# Changing a nanobody against a Legionella quinlivanii peptide synthase

The target was a peptide synthase from Legionella quinlivanii, or possibly one domain of it: MNTQQFNTLIADEEIPDGLIDSLQKCWLELFNSTSIDLNESFFHLGADSITVLKLLFRIQQQFGIRLVFRDIFENPTINLQAHLIKCKTHELS

The starting nanobody, numbered sequentially and not by an antibody scheme, was: QVQLQESGGGLVQAGGSLRLSCAASGSSISGDLAGWYRQAPGKQREFVAISLNGNTAYAGSVKGRFTISRDNAKNTVYLQMNSLEPEDTAVYYCNVDTGDDDYWGQGTQVTVSA

Computed backbone of the complex, before any changes:
């Protein structure tokens, strides 16, 4: 076991499939794309501050969660954002 | 249904200022994505500014000169335009996206003379 493997252990609750599918749909519509890898970076796809604001709006509309710019910079992939939304939804319930 | 009415356009000299207003009626727009777009003759409509819950973003060509703001009590969106240039000449449109629907105003002409 090396030091890098030590840092990858995550004890997470399972993300509902519907959450990831809905979030991926938001991304596909924003980029007018038919496929985006769940670990692809939002910023590698050519996103700018306008695109981030549109994503924040779509997340607010779809999930009822108000995120900020920092949330997207710190969680730039669909998988990371799904975990963040899951956590925020649990805090609100 | 949301209806949008722009006002505040007109003729102004280069270096001058204008403030555009977009009054919304029918429903509150306070939680919606609101913005300004513009279209010069023979060109595609281009993004100018958007606002969501106190967050703003601007086209690079207007950043530092234009400011979008809202007055939720008046259900109105504003565009303060300073240091105007002839290249800013266009019809300016207010837009509100409610998630379900996308609403546009009729537009207001801004003409900047050299």
């Amino acid at each position: 076991m090396n030091t890098q493997q030590f840092n990858t252990l995550i004890a997470d609750e399972e993300i509902p499939d519907g959450l990831i599918d809905s979030l991926q749909k938001c991304w596909l519509e924003l980029f007018n794309s038919t496929s985006i890898d769940l670990n692809e970076s939002f910023f590698h796809l050519g996103a700018d501050s306008i695109t981030v604001l549109k994503l924040l709006f779509r997340i607010q509309q779809q999930f009822g969660i108000r995120l900020v710019f920092r949330d997207i910079f710190e969680n730039p992939t669909i998988n990371l954002q799904a975990h963040l939304i899951k956590c925020k939804t649990h805090e609100l319930s | 249904q949301v209806q949008l009415q722009e006002s505040g356009g007109g003729l102004v000299q280069a270096g001058g200022s204008l403030r555009l207003s977009c009054a919304a009626s029918g429903s509150s727009i306070s939680g919606d994505l609101a913005g300004w777009y513009r279209q010069a003759p023979g060109k595609q409509r281009e993004f100018v500014a958007i606002s969501l819950n106190g967050n703003t973003a601007y086209a690079g060509s207007v950043k530092g000169r234009f400011t979008i703001s809202r007055d939720n009590a008046k259900n109105t969106v504003y565009l303060q335009m300073n240091s105007l240039e002839p290249e800013d000449t266009a019809v300016y449109y207010c837009n509100v996206d409610t998630g379900d629907d996308d609403y546009w105003g009729q537009g207001t002409q801004v003409t900047v003379s050299a």

All structures and binding outcomes here were predicted by computer, not measured.

## Trial 1: D32E and L52H

The nanobody's Asp32, in CDR1, grazed target Phe57, while Leu52, in CDR2, rested against target Leu53, Leu56 and Phe57. With D32E and L52H, predicted binding came out weaker than for the starting design, which stayed the reference (the best design so far).

The variant could not be placed reliably on the target. A polar histidine may have suited that oily patch poorly, though D32E could have contributed.

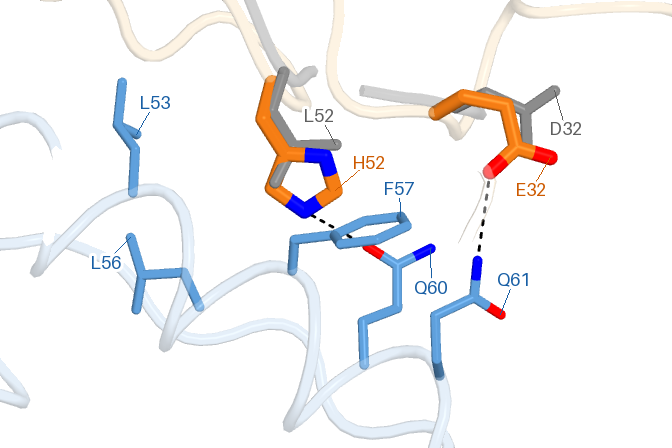
L52H and D32E near target Leu53, Leu56 and Phe57, with old side chains in gray, new ones in orange and target residues in blue. Throughout, dashed lines are the polar contacts of just the one model drawn; only those that persist from model to model count as bonds in the text.

## Trial 2: A57W and T98S

Ala57 in CDR2 sat against target Ser49 and Ile50, and Thr98 in CDR3 brushed target Phe57 and Gln61. The modelled interaction between the target and the A57W and T98S variant suffered.

No dependable structure emerged, but tryptophan may have been too large for the space that alanine occupied.

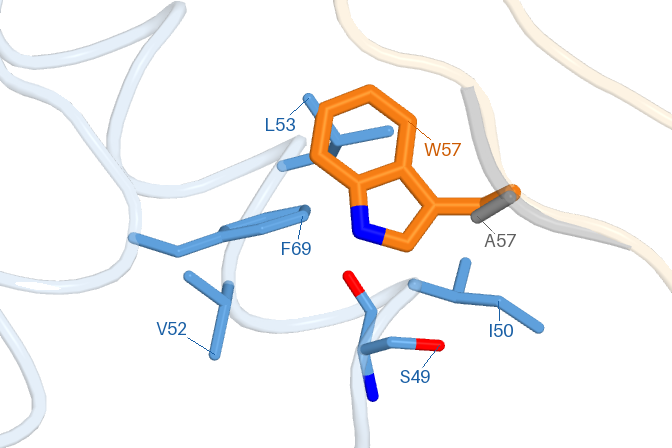
A57W laid onto the reference's pose, near target Ser49, Ile50, Leu53 and Phe69.

## Trial 3: N55W and G99Y

Asn55 in CDR2 leaned on target Leu53, and Gly99 in CDR3 lightly touched target Phe57 and Gln61. Applied to the reference, N55W and G99Y disfavored predicted binding.

The new contacts were uncertain. Either aromatic side chain could have crowded the interface, and replacing glycine may also have restricted the shape of CDR3.

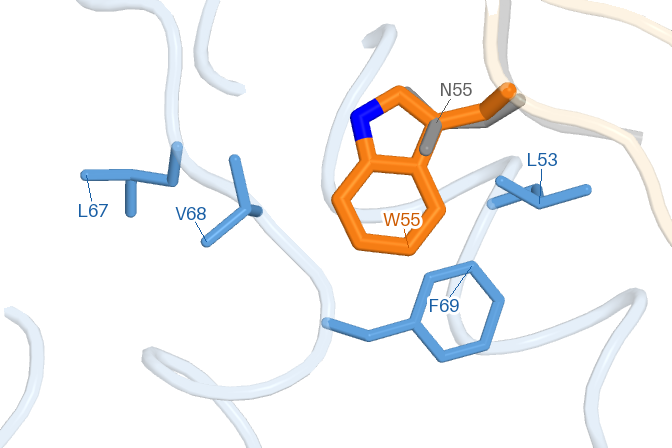
N55W beside target Leu53, Leu67, Val68 and Phe69.

## Trial 4: L33Y and I50F

Leu33 in CDR1 met target Phe57, and the nanobody's Ile50, in CDR2, lay against the target's own Ile50 and Leu53. With L33Y and I50F, computed binding was weaker than for the reference.

The model settled on no clear arrangement. Both changes put rigid rings where smaller side chains already reached the target, so crowding was a plausible cause.

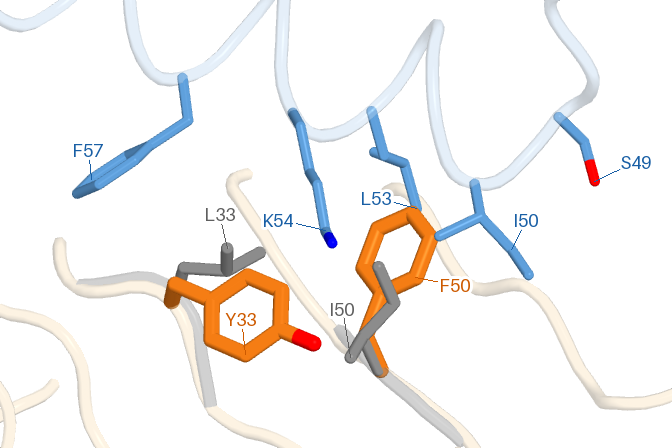
I50F and L33Y overlaid on the reference's pose, with target Ile50, Leu53, Lys54 and Phe57.

## Trial 5: L52I

This change moved only a side-chain branch in the nanobody's Leu52, which contacted target Leu53, Leu56 and Phe57. The predicted interaction with the L52I variant suffered.

Its placement was unreliable. Because isoleucine matches leucine in size and is similarly hydrophobic, the result suggested that shape mattered here.

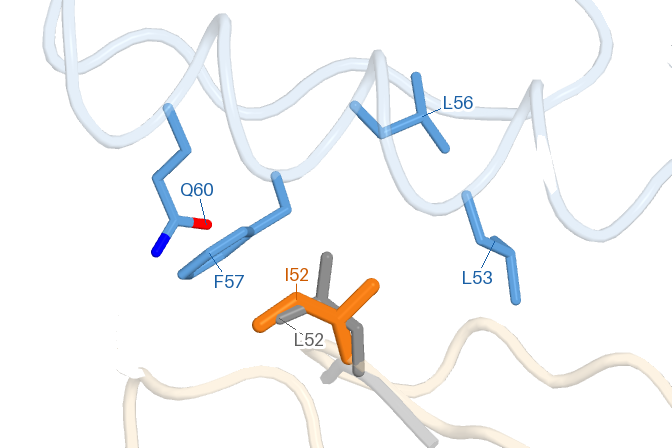
L52I facing target Leu53, Leu56, Phe57 and Gln60.

## Trial 6: I50F and L52R

In CDR2, Ile50 touched target Ile50 and Leu53, while Leu52 covered target Leu53, Leu56 and Phe57. Applied together, I50F and L52R strongly disfavored modelled binding.

There was no trustworthy complex to inspect. Burying arginine's charge against hydrophobic residues would be costly, and phenylalanine may have added crowding.

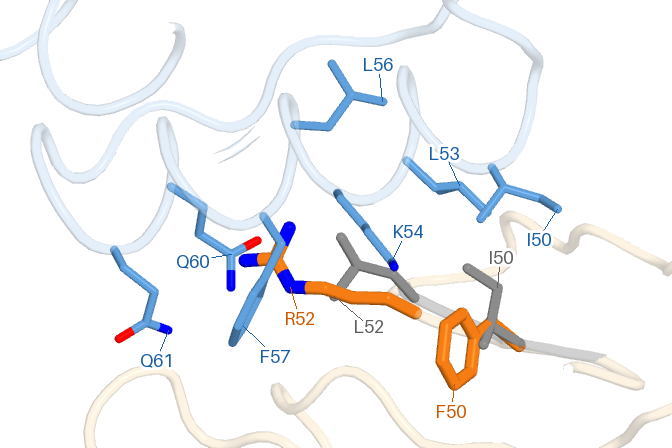
L52R and I50F laid onto the reference's pose, near target Ile50, Leu53, Leu56 and Phe57.

## Trial 7: I50A

The nanobody's Ile50, which pressed against target Ile50 and Leu53, had its side chain cut to a methyl group. With I50A, predicted binding came out far stronger, and this variant became the reference.

Ala50 only skimmed those residues, but the nanobody's Leu33 and Ala57 both gained contact with target Leu53. Isoleucine had probably acted as a wedge, and removing it let its neighbors settle in. A residue can touch the target and still be in the way.

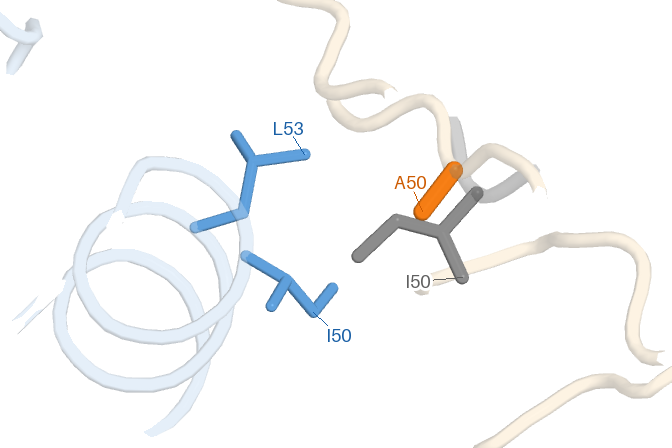
I50A opposite target Ile50 and Leu53.

## Trial 8: A50I and L52Q

The nanobody's Ala50 lay just within reach of target Ile50 and Leu53, and its Leu52 now rested on target Leu56 and Phe57. The computed interaction with the A50I and L52Q variant suffered badly.

No reliable contacts could be assigned. The pair undid the previous gain, and polar glutamine was probably a poor substitute for leucine as well.

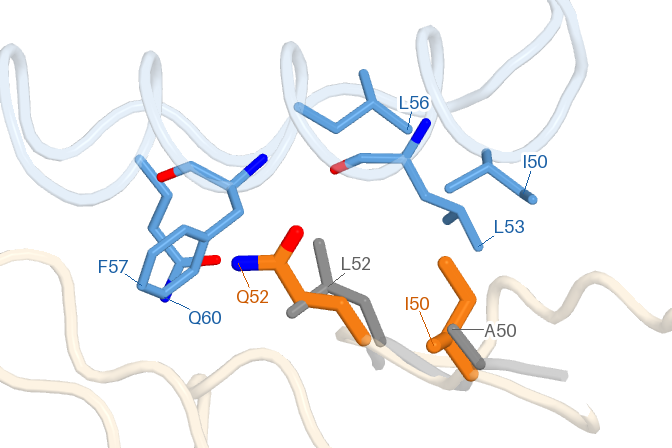
L52Q and A50I near target Ile50, Leu53, Leu56 and Phe57.

## Trial 9: N53W and T56A

In CDR2, Asn53 hydrogen-bonded to target Gln60 and lay against target Arg66, while Thr56 grazed target Leu53 and Phe69. Applied to the reference, N53W and T56A favored predicted binding, and both were carried forward.

The new Trp53 spread across target Leu56, Phe57, Gln60 and Arg66, whereas Ala56 hardly reached target Leu53. The nanobody's Leu52 regained contact with target Leu53, although its Gly31 lost a backbone hydrogen bond to target Gln60. The broad indole ring likely buried enough surface to outweigh the lost hydrogen bonds, but neither change was tested alone.

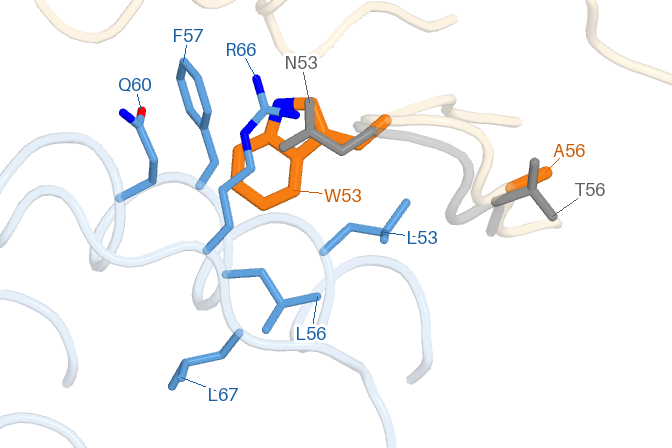
N53W and T56A with target Leu53, Leu56, Phe57, Gln60 and Arg66.

## Trial 10: D32L and W53D

The nanobody's Asp32 brushed target Phe57, and its Trp53 covered target Leu56, Phe57, Gln60 and Arg66. With D32L and W53D, modelled binding came out weaker than for the reference.

Leu32 made fuller contact with target Phe57, and Asp53 formed a salt bridge with target Arg66. These gains apparently did not replace tryptophan's coverage. Salt bridges near solvent often add little, since water already stabilizes both charges.

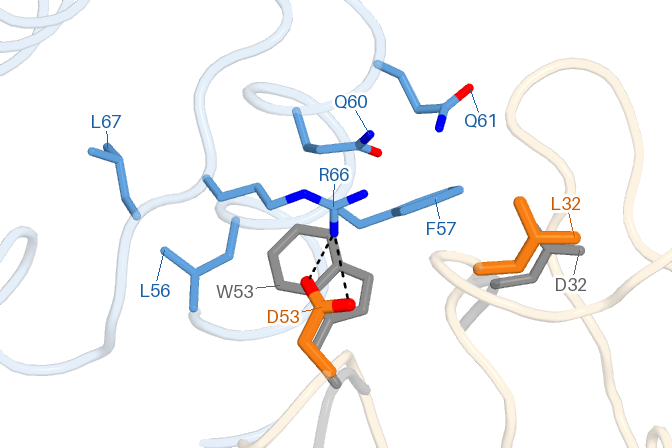
W53D and D32L beside target Leu56, Phe57, Gln60 and Arg66.

## Trial 11: A50V and D97I

The nanobody's Ala50 skimmed target Ile50 and Leu53. Asp97 in CDR3 lay against target Phe57 and, in this reference, formed a salt bridge with target Arg58. The predicted interaction with the A50V and D97I variant suffered greatly.

Val50 made only the same light contacts, and Ile97 kept target Phe57 but lost the salt bridge. The nanobody's Leu33 and Ala57 also lost the contacts with target Leu53 that I50A had brought. Even valine may have restored the wedge, though the missing charge could have mattered too.

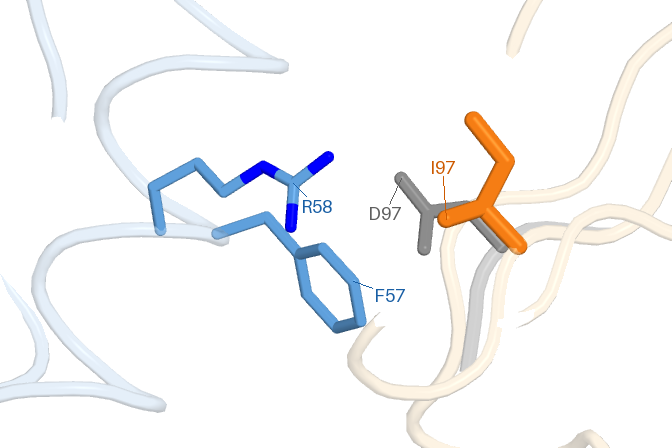
D97I next to target Phe57 and Arg58.

## Trial 12: A57F and Y58R

In CDR2, Ala57 nestled against target Ser49, Ile50 and Leu53, while Tyr58 just reached target Ser49. Applied to the reference, A57F and Y58R heavily disfavored computed binding.

The new phenylalanine met target Leu53 and Phe69 but gave up Ser49 and Ile50, and the new arginine found no steady partner. The nanobody's Asn55 lost target Phe69, while its Gly99 gained a backbone hydrogen bond to target Arg58. The ring may have displaced CDR2 from a close fit.

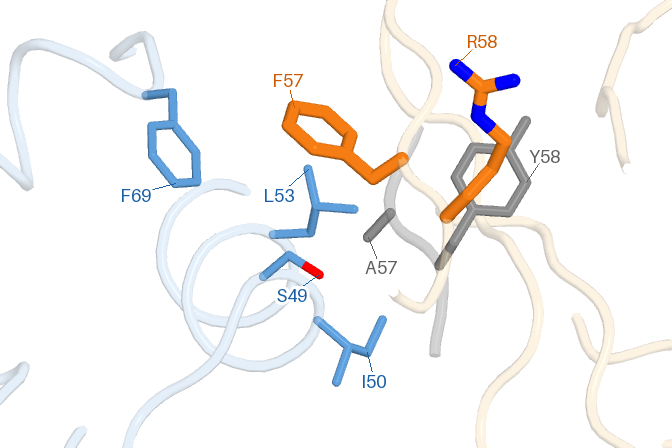
A57F and Y58R near target Ser49, Ile50, Leu53 and Phe69.

## Trial 13: L33D and D97T

The nanobody's Leu33 sat among target Leu53, Lys54 and Phe57, and its Asp97 touched target Phe57 and paired with target Arg58. With L33D and D97T, predicted binding was far weaker than for the reference.

The complex was poorly defined. Aspartate probably brought charge into a largely nonpolar contact, and neutral threonine could not have kept the salt bridge.

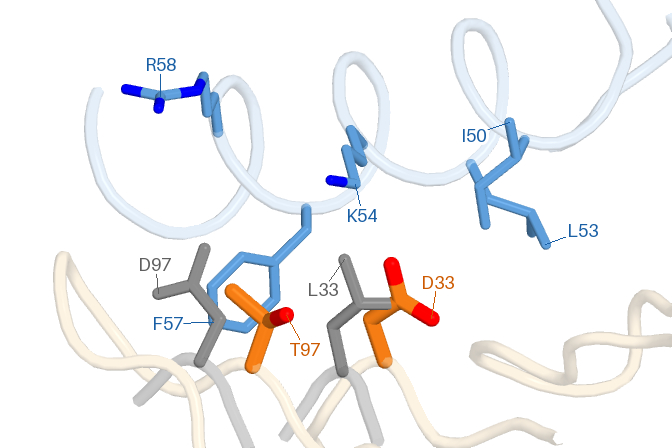
L33D and D97T with target Leu53, Lys54, Phe57 and Arg58.

## Trial 14: N55M and D97E

The nanobody's Asn55 rested on target Phe69, while its Asp97 met target Phe57 and the charge of target Arg58. The modelled interaction with the N55M and D97E variant benefited, and it became the reference.

Met55 reached across target Leu53, Leu56, Val68 and Phe69. Glu97 stayed against target Phe57 and formed its salt bridge with target Lys54 instead. Flexible, nonpolar methionine plausibly molded itself to the hydrophobic patch, while glutamate kept the negative charge with longer reach. Their contributions could not be separated.

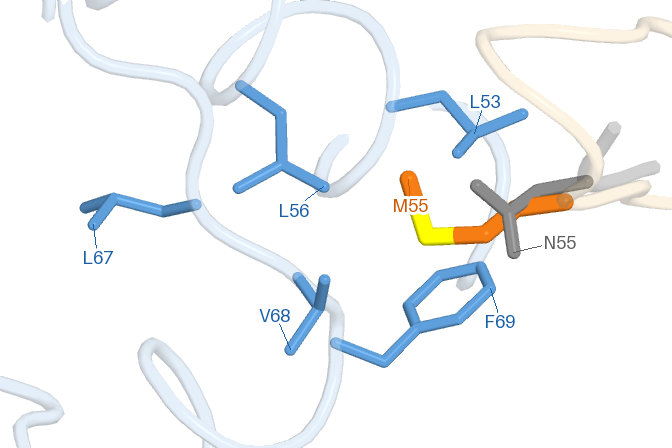
N55M among target Leu53, Leu56, Val68 and Phe69.

## Trial 15: L52Y

Tyrosine replaced the nanobody's Leu52, which lay against target Leu53, Leu56 and Phe57. Applied to the reference, L52Y sharply disfavored predicted binding.

Tyr52 kept those partners, but the neighboring Trp53 lost its hold on target Leu56, Phe57 and Gln60. The larger ring seemed to preserve its own contacts by pushing the tryptophan aside.

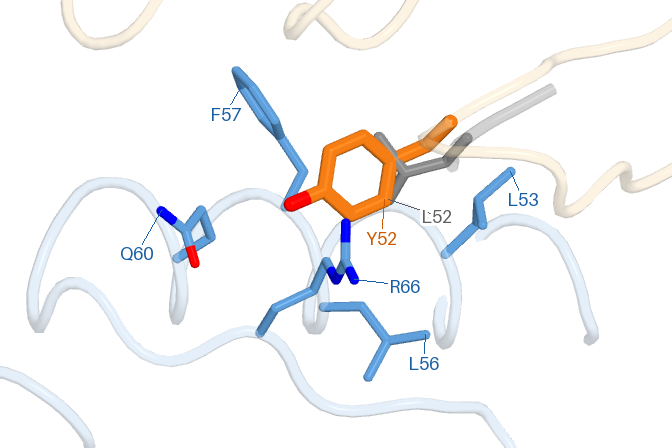
L52Y facing target Leu53, Leu56, Phe57 and Gln60.

## Trial 16: L52R and A56Y

In CDR2, Leu52 contacted target Leu53, Leu56 and Phe57, and Ala56 lightly touched target Leu53 and Phe69. With L52R and A56Y, computed binding came out far weaker than for the reference.

No convincing placement was found. As in trial 6, arginine on a hydrophobic patch was a likely cause, though again it came with another change.

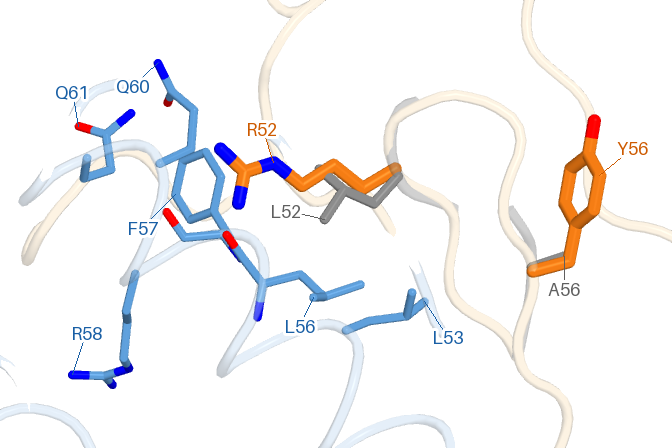
L52R and A56Y overlaid on the reference's pose, near target Leu53, Leu56 and Phe57.

## Trial 17: G31Q

Gly31 in CDR1 made glancing contact with target Phe57 and Arg66. The predicted interaction was essentially unaffected by G31Q, and the change was not kept.

Gln31 formed a hydrogen bond to target Arg66. Its value may have been offset by the cost of ordering a flexible side chain and displacing water.

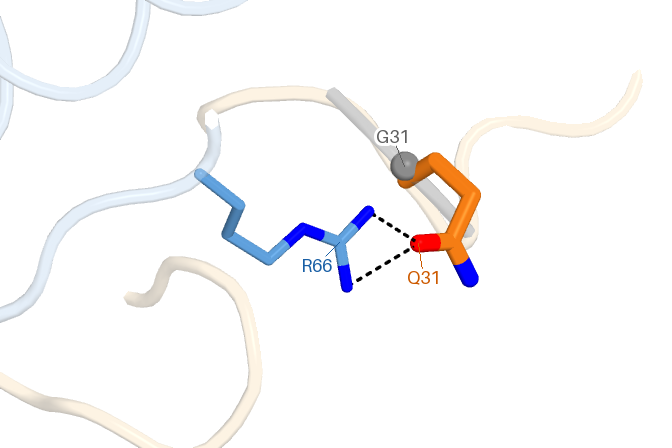
G31Q beside target Arg66.

## Trial 18: W53N and M55N

Two CDR2 positions returned to asparagine: Trp53, which covered target Leu56, Phe57, Gln60 and Arg66, and Met55, which spanned target Leu53, Leu56, Val68 and Phe69. Applied to the reference, W53N and M55N strongly disfavored modelled binding.

The nanobody's Asn53 and Gly31 recovered their hydrogen bonds to target Gln60. Asn53 still touched target Arg66, and Asn55 retained target Leu53 and Phe69. However, the nanobody's Leu52 lost target Leu53, and its Glu97 lost the salt bridge to target Lys54. Broad nonpolar coverage appeared to be worth more than the recovered bonds.

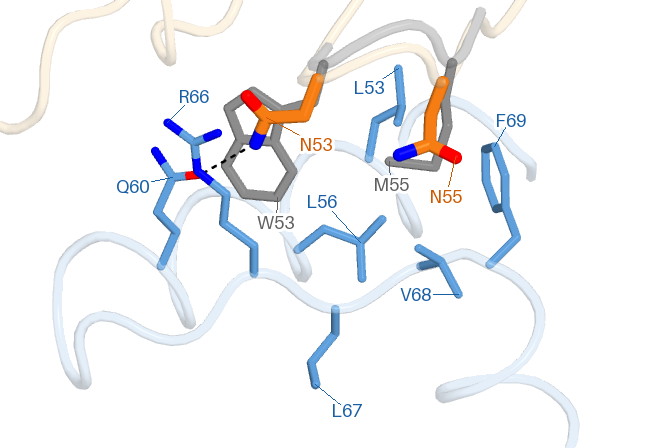
M55N and W53N near target Leu53, Leu56, Gln60, Arg66 and Phe69.

## Trial 19: L33Q and A57L

The nanobody's Leu33 contacted target Leu53, Lys54 and Phe57, and its Ala57 fitted against target Ser49, Ile50 and Leu53. With L33Q and A57L, predicted binding came out far weaker than for the reference.

The structure was too uncertain to explain why. Added polarity at position 33, added bulk at position 57, or both could have been responsible.

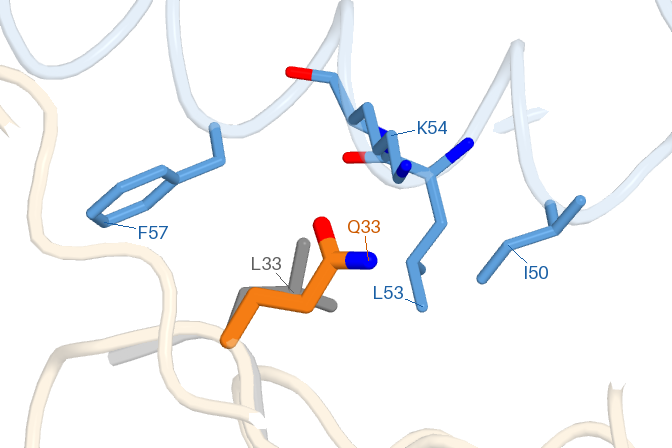
L33Q with target Ile50, Leu53, Lys54 and Phe57.

## The design with I50A, N53W, N55M, T56A and D97E

The best design overall came from trial 14 and was predicted to bind far better than the start: QVQLQESGGGLVQAGGSLRLSCAASGSSISGDLAGWYRQAPGKQREFVAASLWGMAAYAGSVKGRFTISRDNAKNTVYLQMNSLEPEDTAVYYCNVETGDDDYWGQGTQVTVSA

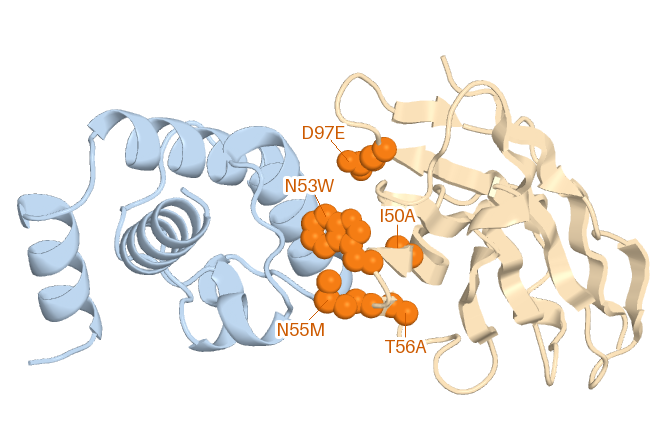
The whole final complex, with the target in pale blue, the nanobody in pale orange and the side chains changed from the start as orange spheres.

## What this target wants from a binder

The predictions favored close nonpolar coverage of the target's helical face around Ile50, Leu53, Leu56 and Phe57, extending to the loop bearing Arg66 and Val68. In the confidently modelled final interface, the nanobody's Leu33, Leu52, Trp53 and Met55 supplied most of it, with framework Phe47 against target Ile50. Leucine was preferred at nanobody position 52, where isoleucine and tyrosine each fell short alone. Support for leucine at 33, a broad ring at 53 and a flexible hydrophobic chain at 55 came only from paired changes.

Small residues seemed to make that fit possible. Alanine at nanobody position 50 gave the only gain traced to a single change, and every pair that enlarged the nanobody's Ala57 fared worse. An acidic side chain at position 97 could pair with target Lys54 or Arg58. The nanobody's Asp32 against target Phe57 and a backbone hydrogen bond from its Gly99 to target Gln61 completed the interface.

On the nanobody, the predictions argued against bulk at 50 and 57, polar or charged replacements at 33 and 52, and trading the coverage at 53 and 55 for an isolated hydrogen bond or salt bridge.